Designing a small binder for a plant pyridoxamine kinase domain

An exposed β-strand edge poses a double chemical problem: its backbone amides and carbonyls need hydrogen-bond partners, while the greasy side chains flanking it need shelter from water. This site, on a pyridoxamine kinase/phosphomethylpyrimidine kinase domain-containing protein from rosids, offers such an edge beside a helix.

The target sequence is: MEMQRDSGSITKDHLGFRVPHVLTVAGSDSGAGAGIQADLKACAARGVYCSTVITAVTAQNTVGVQGVDIVPEDFVAKQLRSVLSDMQVDVVVFLSYYFRIWTIV

The starting design, a 93-residue minibinder, is: GWLQIIYINEETDDRLVFRYHRETGELSFSFRDSADPPPRLLLDRELIERGLDRLERRRERFARENADRPHMAENYRAFRFIINLIRDMVRAQ

Modelled complex:
């Protein structure tokens, strides 16, 4: 845990306890109701550090998805390797709904 | 510490959980879907690899038999991505 040595590290809370780290693999929702945006908000509310791997970028609001720009599989893998090689992740979560969005176009 | 890889299909309630302990090398793997009886928790590297191979083949067959449905090939490739990630971790131990 080399990156948690300093006081105020983003992987420790204000009492010095180790903060759990979740890596979420999902699409980006411009409406912020789903995807990595929803996952980030949920983690923050629970005091959990959250990193992301983006599988698709959507133009999306409350009434639907108007566009999708798919992230290539090798770049999804590159994001994963960048985080996993450097940070101590406790859980990687793949939600099929957002993973399927990455693969459907 | 432990690393978990969790896959959830919210439409079918299928779940996959893989756990790996970085210091000890302990592994566990479980998978549940509505089409099969759930497998028992697998703790042995050889059993896990055979289980991953079986799951990959079953999902490939399903995609092939349902190829007339939209996005079946893409759905299989996404599932294979997760399976390959886990397989690489199992083999690295």
């Amino acid at each position: 845990m080399e990156m948690q040595r300093d006081s105020g590290s983003i992987t420790k809370d204000h009492l010095g306890f180790r903060v759990p780290h979740v890596l979420t693999v999902a699409g980006s929702d411009s409406g912020a109701g789903a995807g990595i945006q929803a996952d980030l908000k949920a983690c923050a509310a629970r005091g959990v550090y959250c990193s992301t791997v983006i599988t698709a970028v959507t133009a999306q609001n409350t009434v639907g998805v108007q566009g999708v720009d798919i992230v290539p599989e090798d770049f999804v893998a590159k994001q994963l390797r960048s985080v996993l090689s450097d940070m101590q992740v406790d859980v990687v979560v793949f939600l099929s709904y957002y993973f399927r969005i990455w693969t459907i176009v | 510490g432990w690393l978990q890889i969790i896959y959830i299909n919210e439409e079918t309630d299928d779940r996959l959980v893989f756990r790996y302990h970085r210091e000890t090398g302990e592994l566990s793997f479980s998978f549940r879907d509505s089409a099969d009886p759930p497998p028992r928790l697998l703790l042995d590297r050889e059993l896990i690899e055979r289980g991953l191979d079986r799951l990959e083949r079953r999902r490939e067959r399903f995609a092939r038999e349902n190829a007339d449905r939209p996005h079946m090939a893409e759905n299989y490739r996404a599932f294979r991505f997760i399976i390959n990630l886990i397989r690489d971790m199992v083999r690295a131990q």

Every structure and binding verdict here comes from computation, with no experiment behind it.

At the start, the binder's first strand pairs with the target's backbone from Asp90 to Ser96, and its second helix lies over the target's Phe94. All mutations are in the binder, and each candidate is built on and compared with the current lead, initially the starting design.

The first candidate is Arg22→Ala + Glu74→Pro + Phe79→Val. Arg22 hydrogen-bonds to the backbone of the target's Val89, Glu74 rests on its Thr103, and Phe79 grazes its Phe99. This is a much poorer predicted binder, with no reliable placement on the target. Alanine cannot make arginine's hydrogen bond and proline may distort the helix, but the effects cannot be separated.

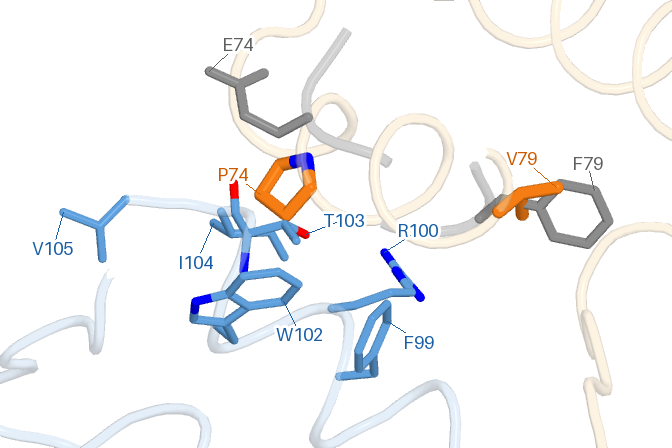
Glu74→Pro and Phe79→Val, laid onto the starting pose near target Phe99 and Thr103, with old side chains gray, new ones orange and target residues blue. Only one of the repeated predictions is pictured each time, with dashes for its possible hydrogen bonds; some don't hold up in repeat predictions, and the text doesn't count them.

Ile8→Leu alters a strand residue that makes backbone hydrogen bonds with the target's Phe94 and Ser96 and touches its Leu95. Predicted binding is about the same, and the lead stays. Leucine keeps all these contacts, as suits an isomer at a position working largely through its backbone.

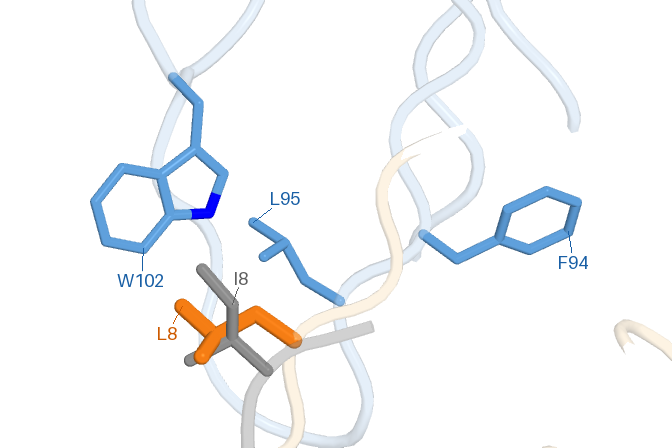
Ile8→Leu beside target Phe94 and Leu95.

Next comes Glu10→Gln + Arg22→His + Glu74→Asp, replacing residues that contact the target's Ser96, Val89 and Thr103, respectively. The result is a poorer predicted binder. The pose shifts, and Gln10 keeps a backbone bond to the target's Ser96 while adding contacts with Leu95 and Tyr97. However, His22 only brushes Val89 and Asp74 finds no lasting partner, perhaps because both are too short.

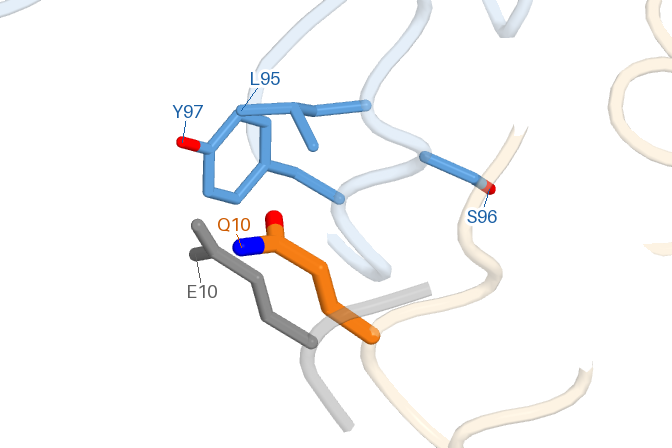
Glu10→Gln with target Leu95, Ser96 and Tyr97.

Ile82→Trp enlarges a helix residue that sits against the target's Phe94 and Phe99. It makes a much poorer predicted binder, for which no dependable complex emerges. The indole ring is probably too large to fit between the helix and these aromatic groups.

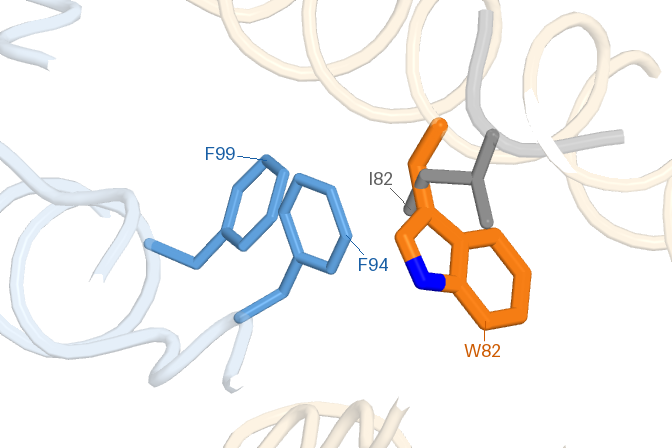
Ile82→Trp next to target Phe94 and Phe99.

In Ile6→Ala + Glu11→Asp + Phe81→His, the old Ile6 pairs with the target strand and touches its Val91, while Glu11 forms a salt bridge with its Arg100. Phe81 nestles among the target's Glu73, Val76, Ala77, Leu80, Phe94 and Phe99. A much poorer predicted binder results, without a trustworthy pose. Losing hydrophobic surface at both 6 and 81 is a plausible cause, though neither is tested alone.

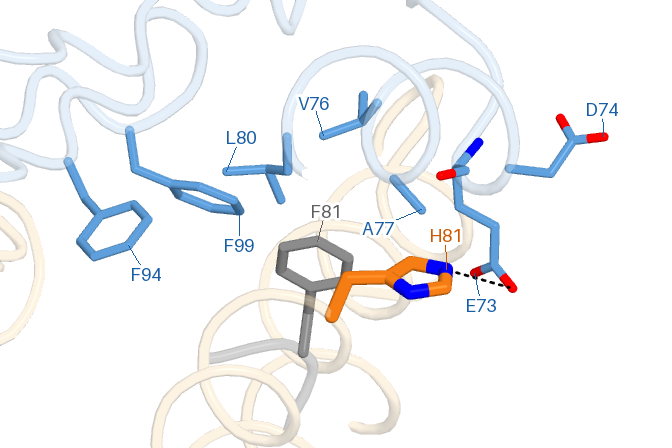
Phe81→His among target Val76, Leu80, Phe94 and Phe99.

Glu10→Asp + Glu74→Leu + Ile82→Thr changes a loop residue whose backbone bonds to the target's Ser96, and two helix residues lying on its Thr103 and its Phe94 and Phe99. This candidate is a better predicted binder and becomes the current lead. In a shifted pose, Asp10 keeps the bond and reaches the target's Phe99, Leu74 meets its Tyr97, and Thr82 stays on its Phe94. The binder's Ile8 also gains the target's Phe99 and Ile104, and the binder's His71 hydrogen-bonds to Tyr98, although a few other contacts lapse. A smaller residue 82 may let the helix settle differently, but this candidate alone cannot assign credit.

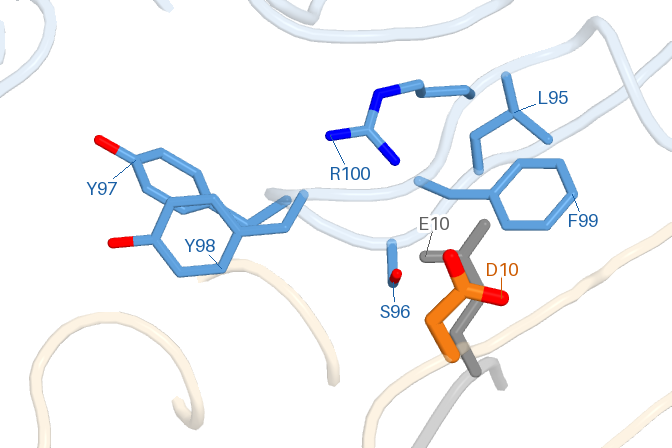
Glu10→Asp beside target Ser96 and Phe99.

On this new lead, Ile5→Glu + Leu74→Ala + Ala78→Ser is tried. Ile5 lies against the target's Val92 and Phe94, Leu74 against its Tyr97, and Ala78 just reaches its Phe94 and Leu95. The candidate is a much poorer predicted binder and cannot be placed with confidence. Burying a carboxylate against valine and phenylalanine is costly, making Glu5 a reasonable but unproven suspect.

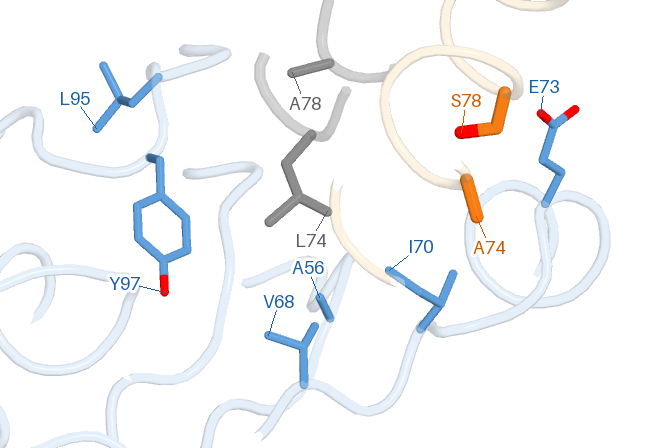
Leu74→Ala and Ala78→Ser, laid onto the lead's pose near target Leu95 and Tyr97.

Leu3→Ile modifies the start of the binder strand, where leucine touches the target's Val89. It yields a poorer predicted binder. Isoleucine touches the same valine, so the contacts leave the decline unexplained.

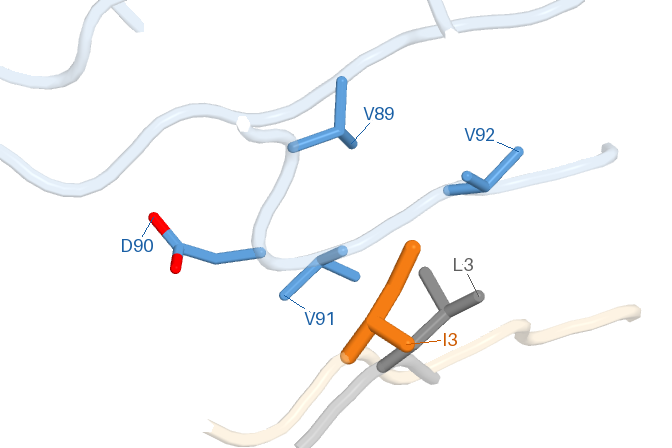
Leu3→Ile near target Val89.

Ile5→Leu + Ile6→Leu + Leu85→Ala involves strand residues touching the target's Val92 and Phe94 (Ile5) and Val91 (Ile6), plus a helix residue on its Phe94. Together they give a much poorer predicted binder. Leu6 keeps the backbone pairing but trades the target's Val91 for Val93, and neither Leu5 nor Ala85 holds on to Phe94. Uncovering that ring may be the cost, along with losing two β-branched residues, which generally favor strands.

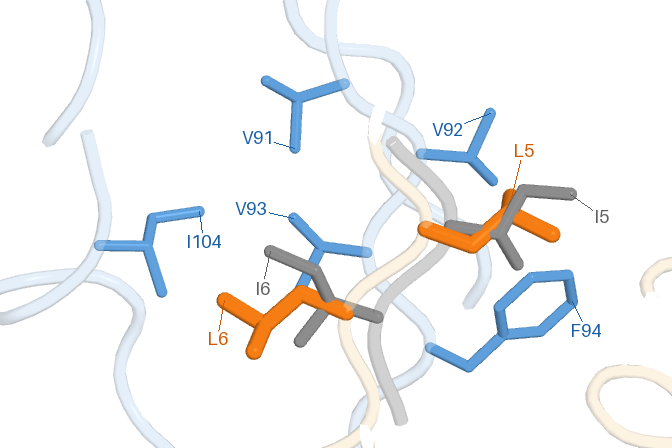
Ile5→Leu and Ile6→Leu along target Val91 to Phe94.

The next candidate is Glu11→Lys + Asn75→His + Arg77→Leu. In the lead, Glu11 skims the target's Tyr98, Asn75 hydrogen-bonds to its Tyr97 backbone, and Arg77 to its Thr55 and Val71 backbone. This proves a much poorer predicted binder, lacking any convincing pose. Disturbing both polar anchors of the helix at once could be responsible.

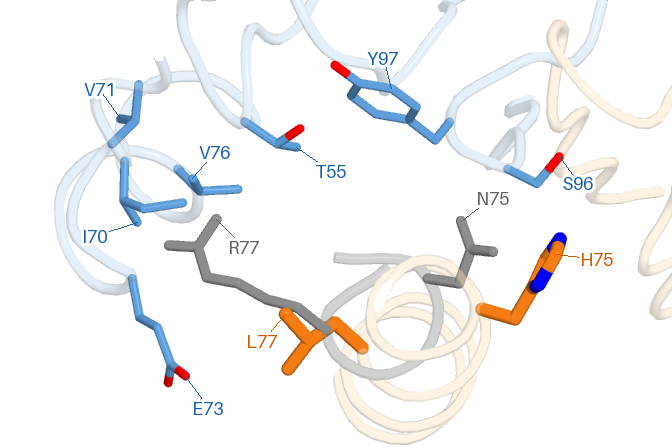
Asn75→His and Arg77→Leu, laid onto the lead's pose near target Thr55, Val71 and Tyr97.

Thr82→Ile restores the original residue where threonine now contacts the target's Phe94. The reversion is a much poorer predicted binder. Isoleucine still touches Phe94, but the pose moves: the binder's Phe81 and Leu85 pick up the target's Leu80, while its Ile8 and Asp10 lose the target's Phe99. This single mutation shows that position 82 matters to the lead, probably because extra bulk changes how the helix sits.

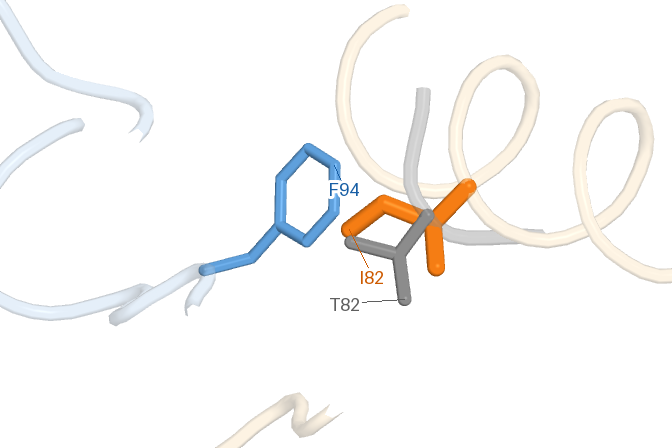
Thr82→Ile against target Phe94.

Phe81→Trp expands a ring that now contacts the target's Thr55, Glu73, Val76 and Phe94. The outcome is a poorer predicted binder. Tryptophan keeps three of those partners but loses Thr55, and the binder's His71 loses its bond to the target's Tyr98. The larger ring seems to fit less well.

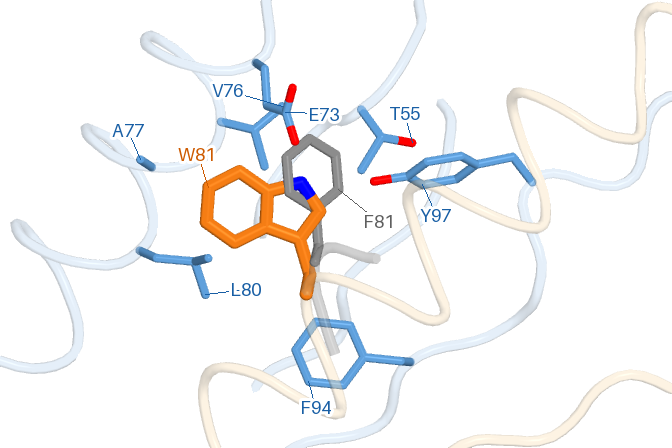
Phe81→Trp among target Thr55, Glu73, Val76 and Phe94.

Leu74→Arg puts a charge where leucine leans on the target's Tyr97. It is neither a better nor a poorer predicted binder, and is not kept. Arginine makes no stable contact, and the binder's His71 lets go of the target's Tyr98, so those interactions appear dispensable.

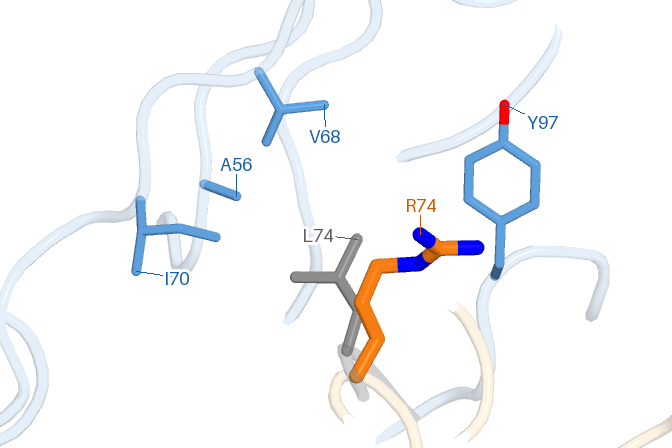
Leu74→Arg near target Ile70 and Tyr97.

Arg77→Leu + Phe81→Gln + Thr82→Val reworks the helix face. Arg77 bonds to the target's Thr55 and Val71 backbone, Phe81 lies between its helix and Phe94, and Thr82 touches that same ring. The candidate is a comparable predicted binder, leaving the lead unchanged. Leu77 now rests on the target's Glu73, Gln81 on its Val76 and Phe94, and Val82 on Phe94. New packing may offset the lost hydrogen bonds; in this combination, neither the arginine nor the aromatic ring is essential.

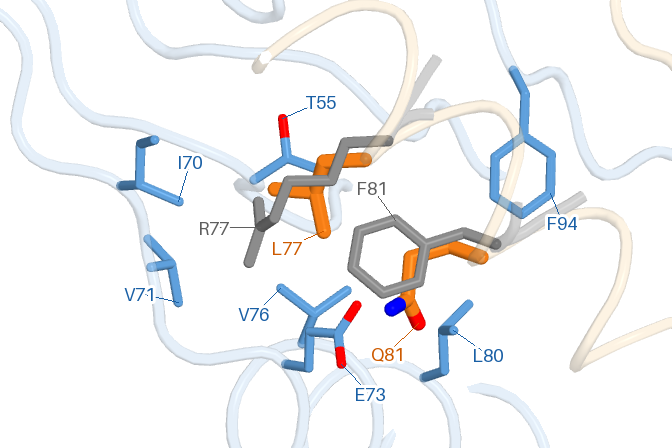
Arg77→Leu and Phe81→Gln near target Glu73, Val76 and Phe94.

Tyr7→Phe removes the hydroxyl from a strand residue lying on the target's Phe94. This gives a much poorer predicted binder, with no credible docked arrangement. The contacts do not explain why, since the hydroxyl has no evident partner on the target.

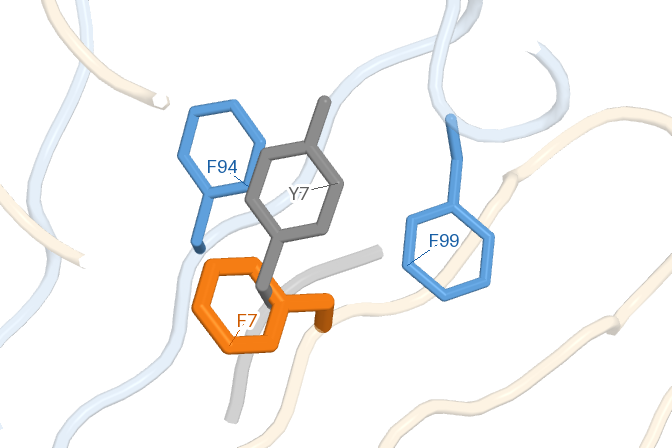
Tyr7→Phe beside target Phe94 and Phe99.

Glu11→Lys, now alone, reverses the charge of a loop residue that skims the target's Tyr98. Predicted binding is essentially unchanged, so the lead stands. Lysine finds no regular partner, suggesting that this position contributes little. Since Arg77→Leu was also tolerated in another combination, suspicion for the earlier Glu11→Lys + Asn75→His + Arg77→Leu result leans toward His75, though it is never isolated.

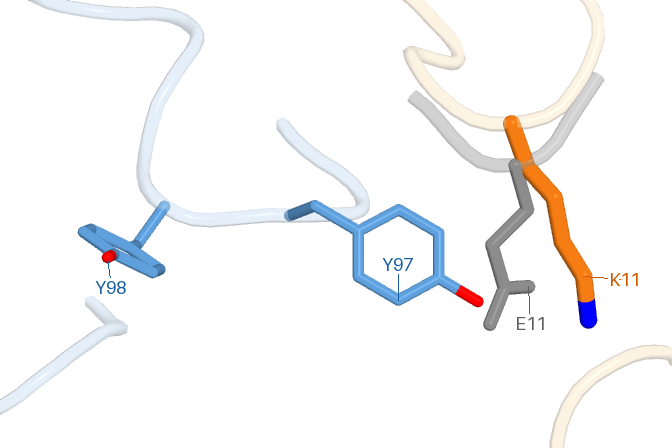
Glu11→Lys near target Tyr97 and Tyr98.

Thr82→Ala trims the side chain facing the target's Phe94 to a methyl group. This is a better predicted binder, and it takes over as the current lead. Alanine still touches Phe94, with no contacts gained elsewhere. Its small size, strong helix preference and lack of a hydroxyl to bury may all help, consistent with the poor showing of isoleucine and tryptophan here.

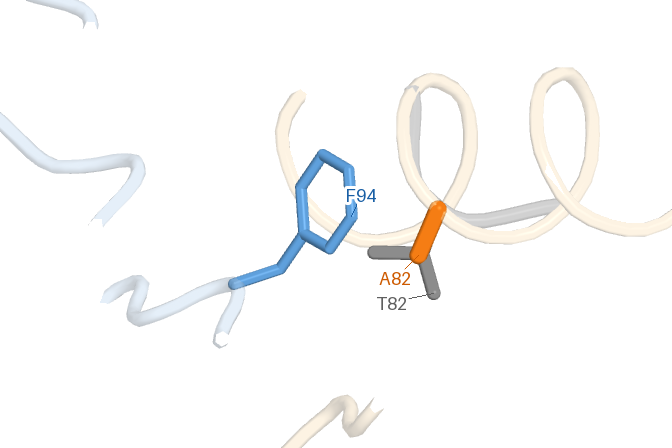
Thr82→Ala against target Phe94.

Gln4→His changes a strand residue that pairs with the backbone of the target's Asp90 and Val92 and touches its Val91. The candidate is an equivalent predicted binder and is not adopted. Histidine preserves every contact, presumably because the hydrogen bonds belong to the main chain.

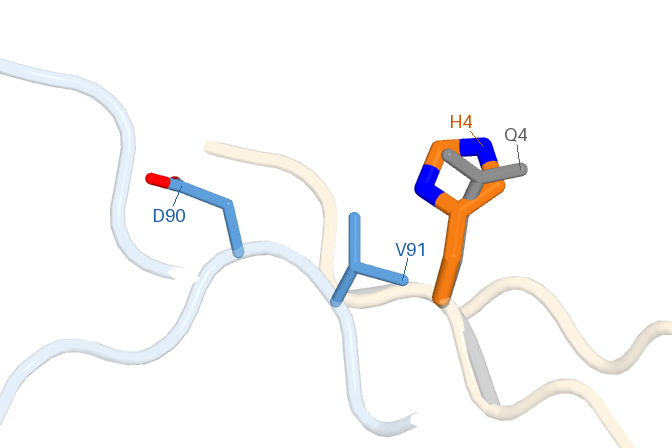
Gln4→His beside target Asp90 and Val91.

The best design overall carries Glu10→Asp + Glu74→Leu + Ile82→Ala. It is a much better predicted binder than the start, with a confidently modelled interface.

Its sequence is: GWLQIIYINDETDDRLVFRYHRETGELSFSFRDSADPPPRLLLDRELIERGLDRLERRRERFARENADRPHMALNYRAFRFAINLIRDMVRAQ

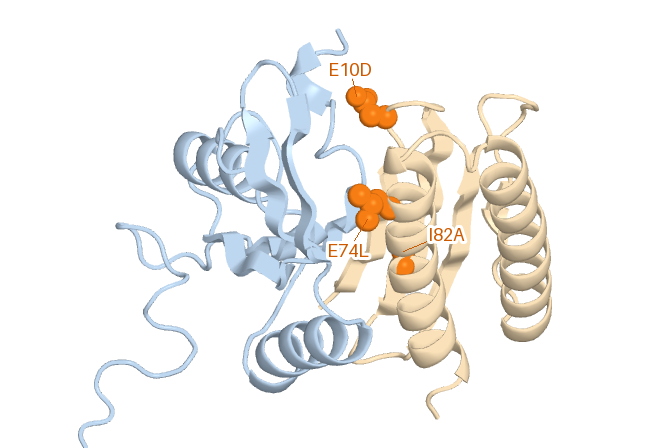
The final complex, with the target pale blue, the binder pale orange and the side chains that differ from the start as orange spheres.

The predictions favor a binder strand that pairs, through positions 4, 6 and 8, with the target's Asp90, Val92 and Phe94. Positions 4 and 8 accept similar-sized substitutes, whereas Leu3, Ile5, Ile6 and Tyr7 are best retained, although the two isoleucines were only changed in groups. The target's Phe94 is the hydrophobic center, covered by the binder's Ile5, Tyr7, Phe81, Ala82 and Leu85. The clearest preference is for a very small side chain at 82, and phenylalanine is favored over tryptophan at 81.

Around this core, the final model has the binder's Arg22 and Arg77 bonding to target backbone, its Arg80 forming a salt bridge with the target's Glu73, and its Asn75 resting on the target's Ser96. Positions 11 and 74 tolerate a positive charge. The predictions argue against bulk at 82 and removal of the Tyr7 hydroxyl and, more tentatively, against charge at 5, shortening Leu85 or proline in the helix.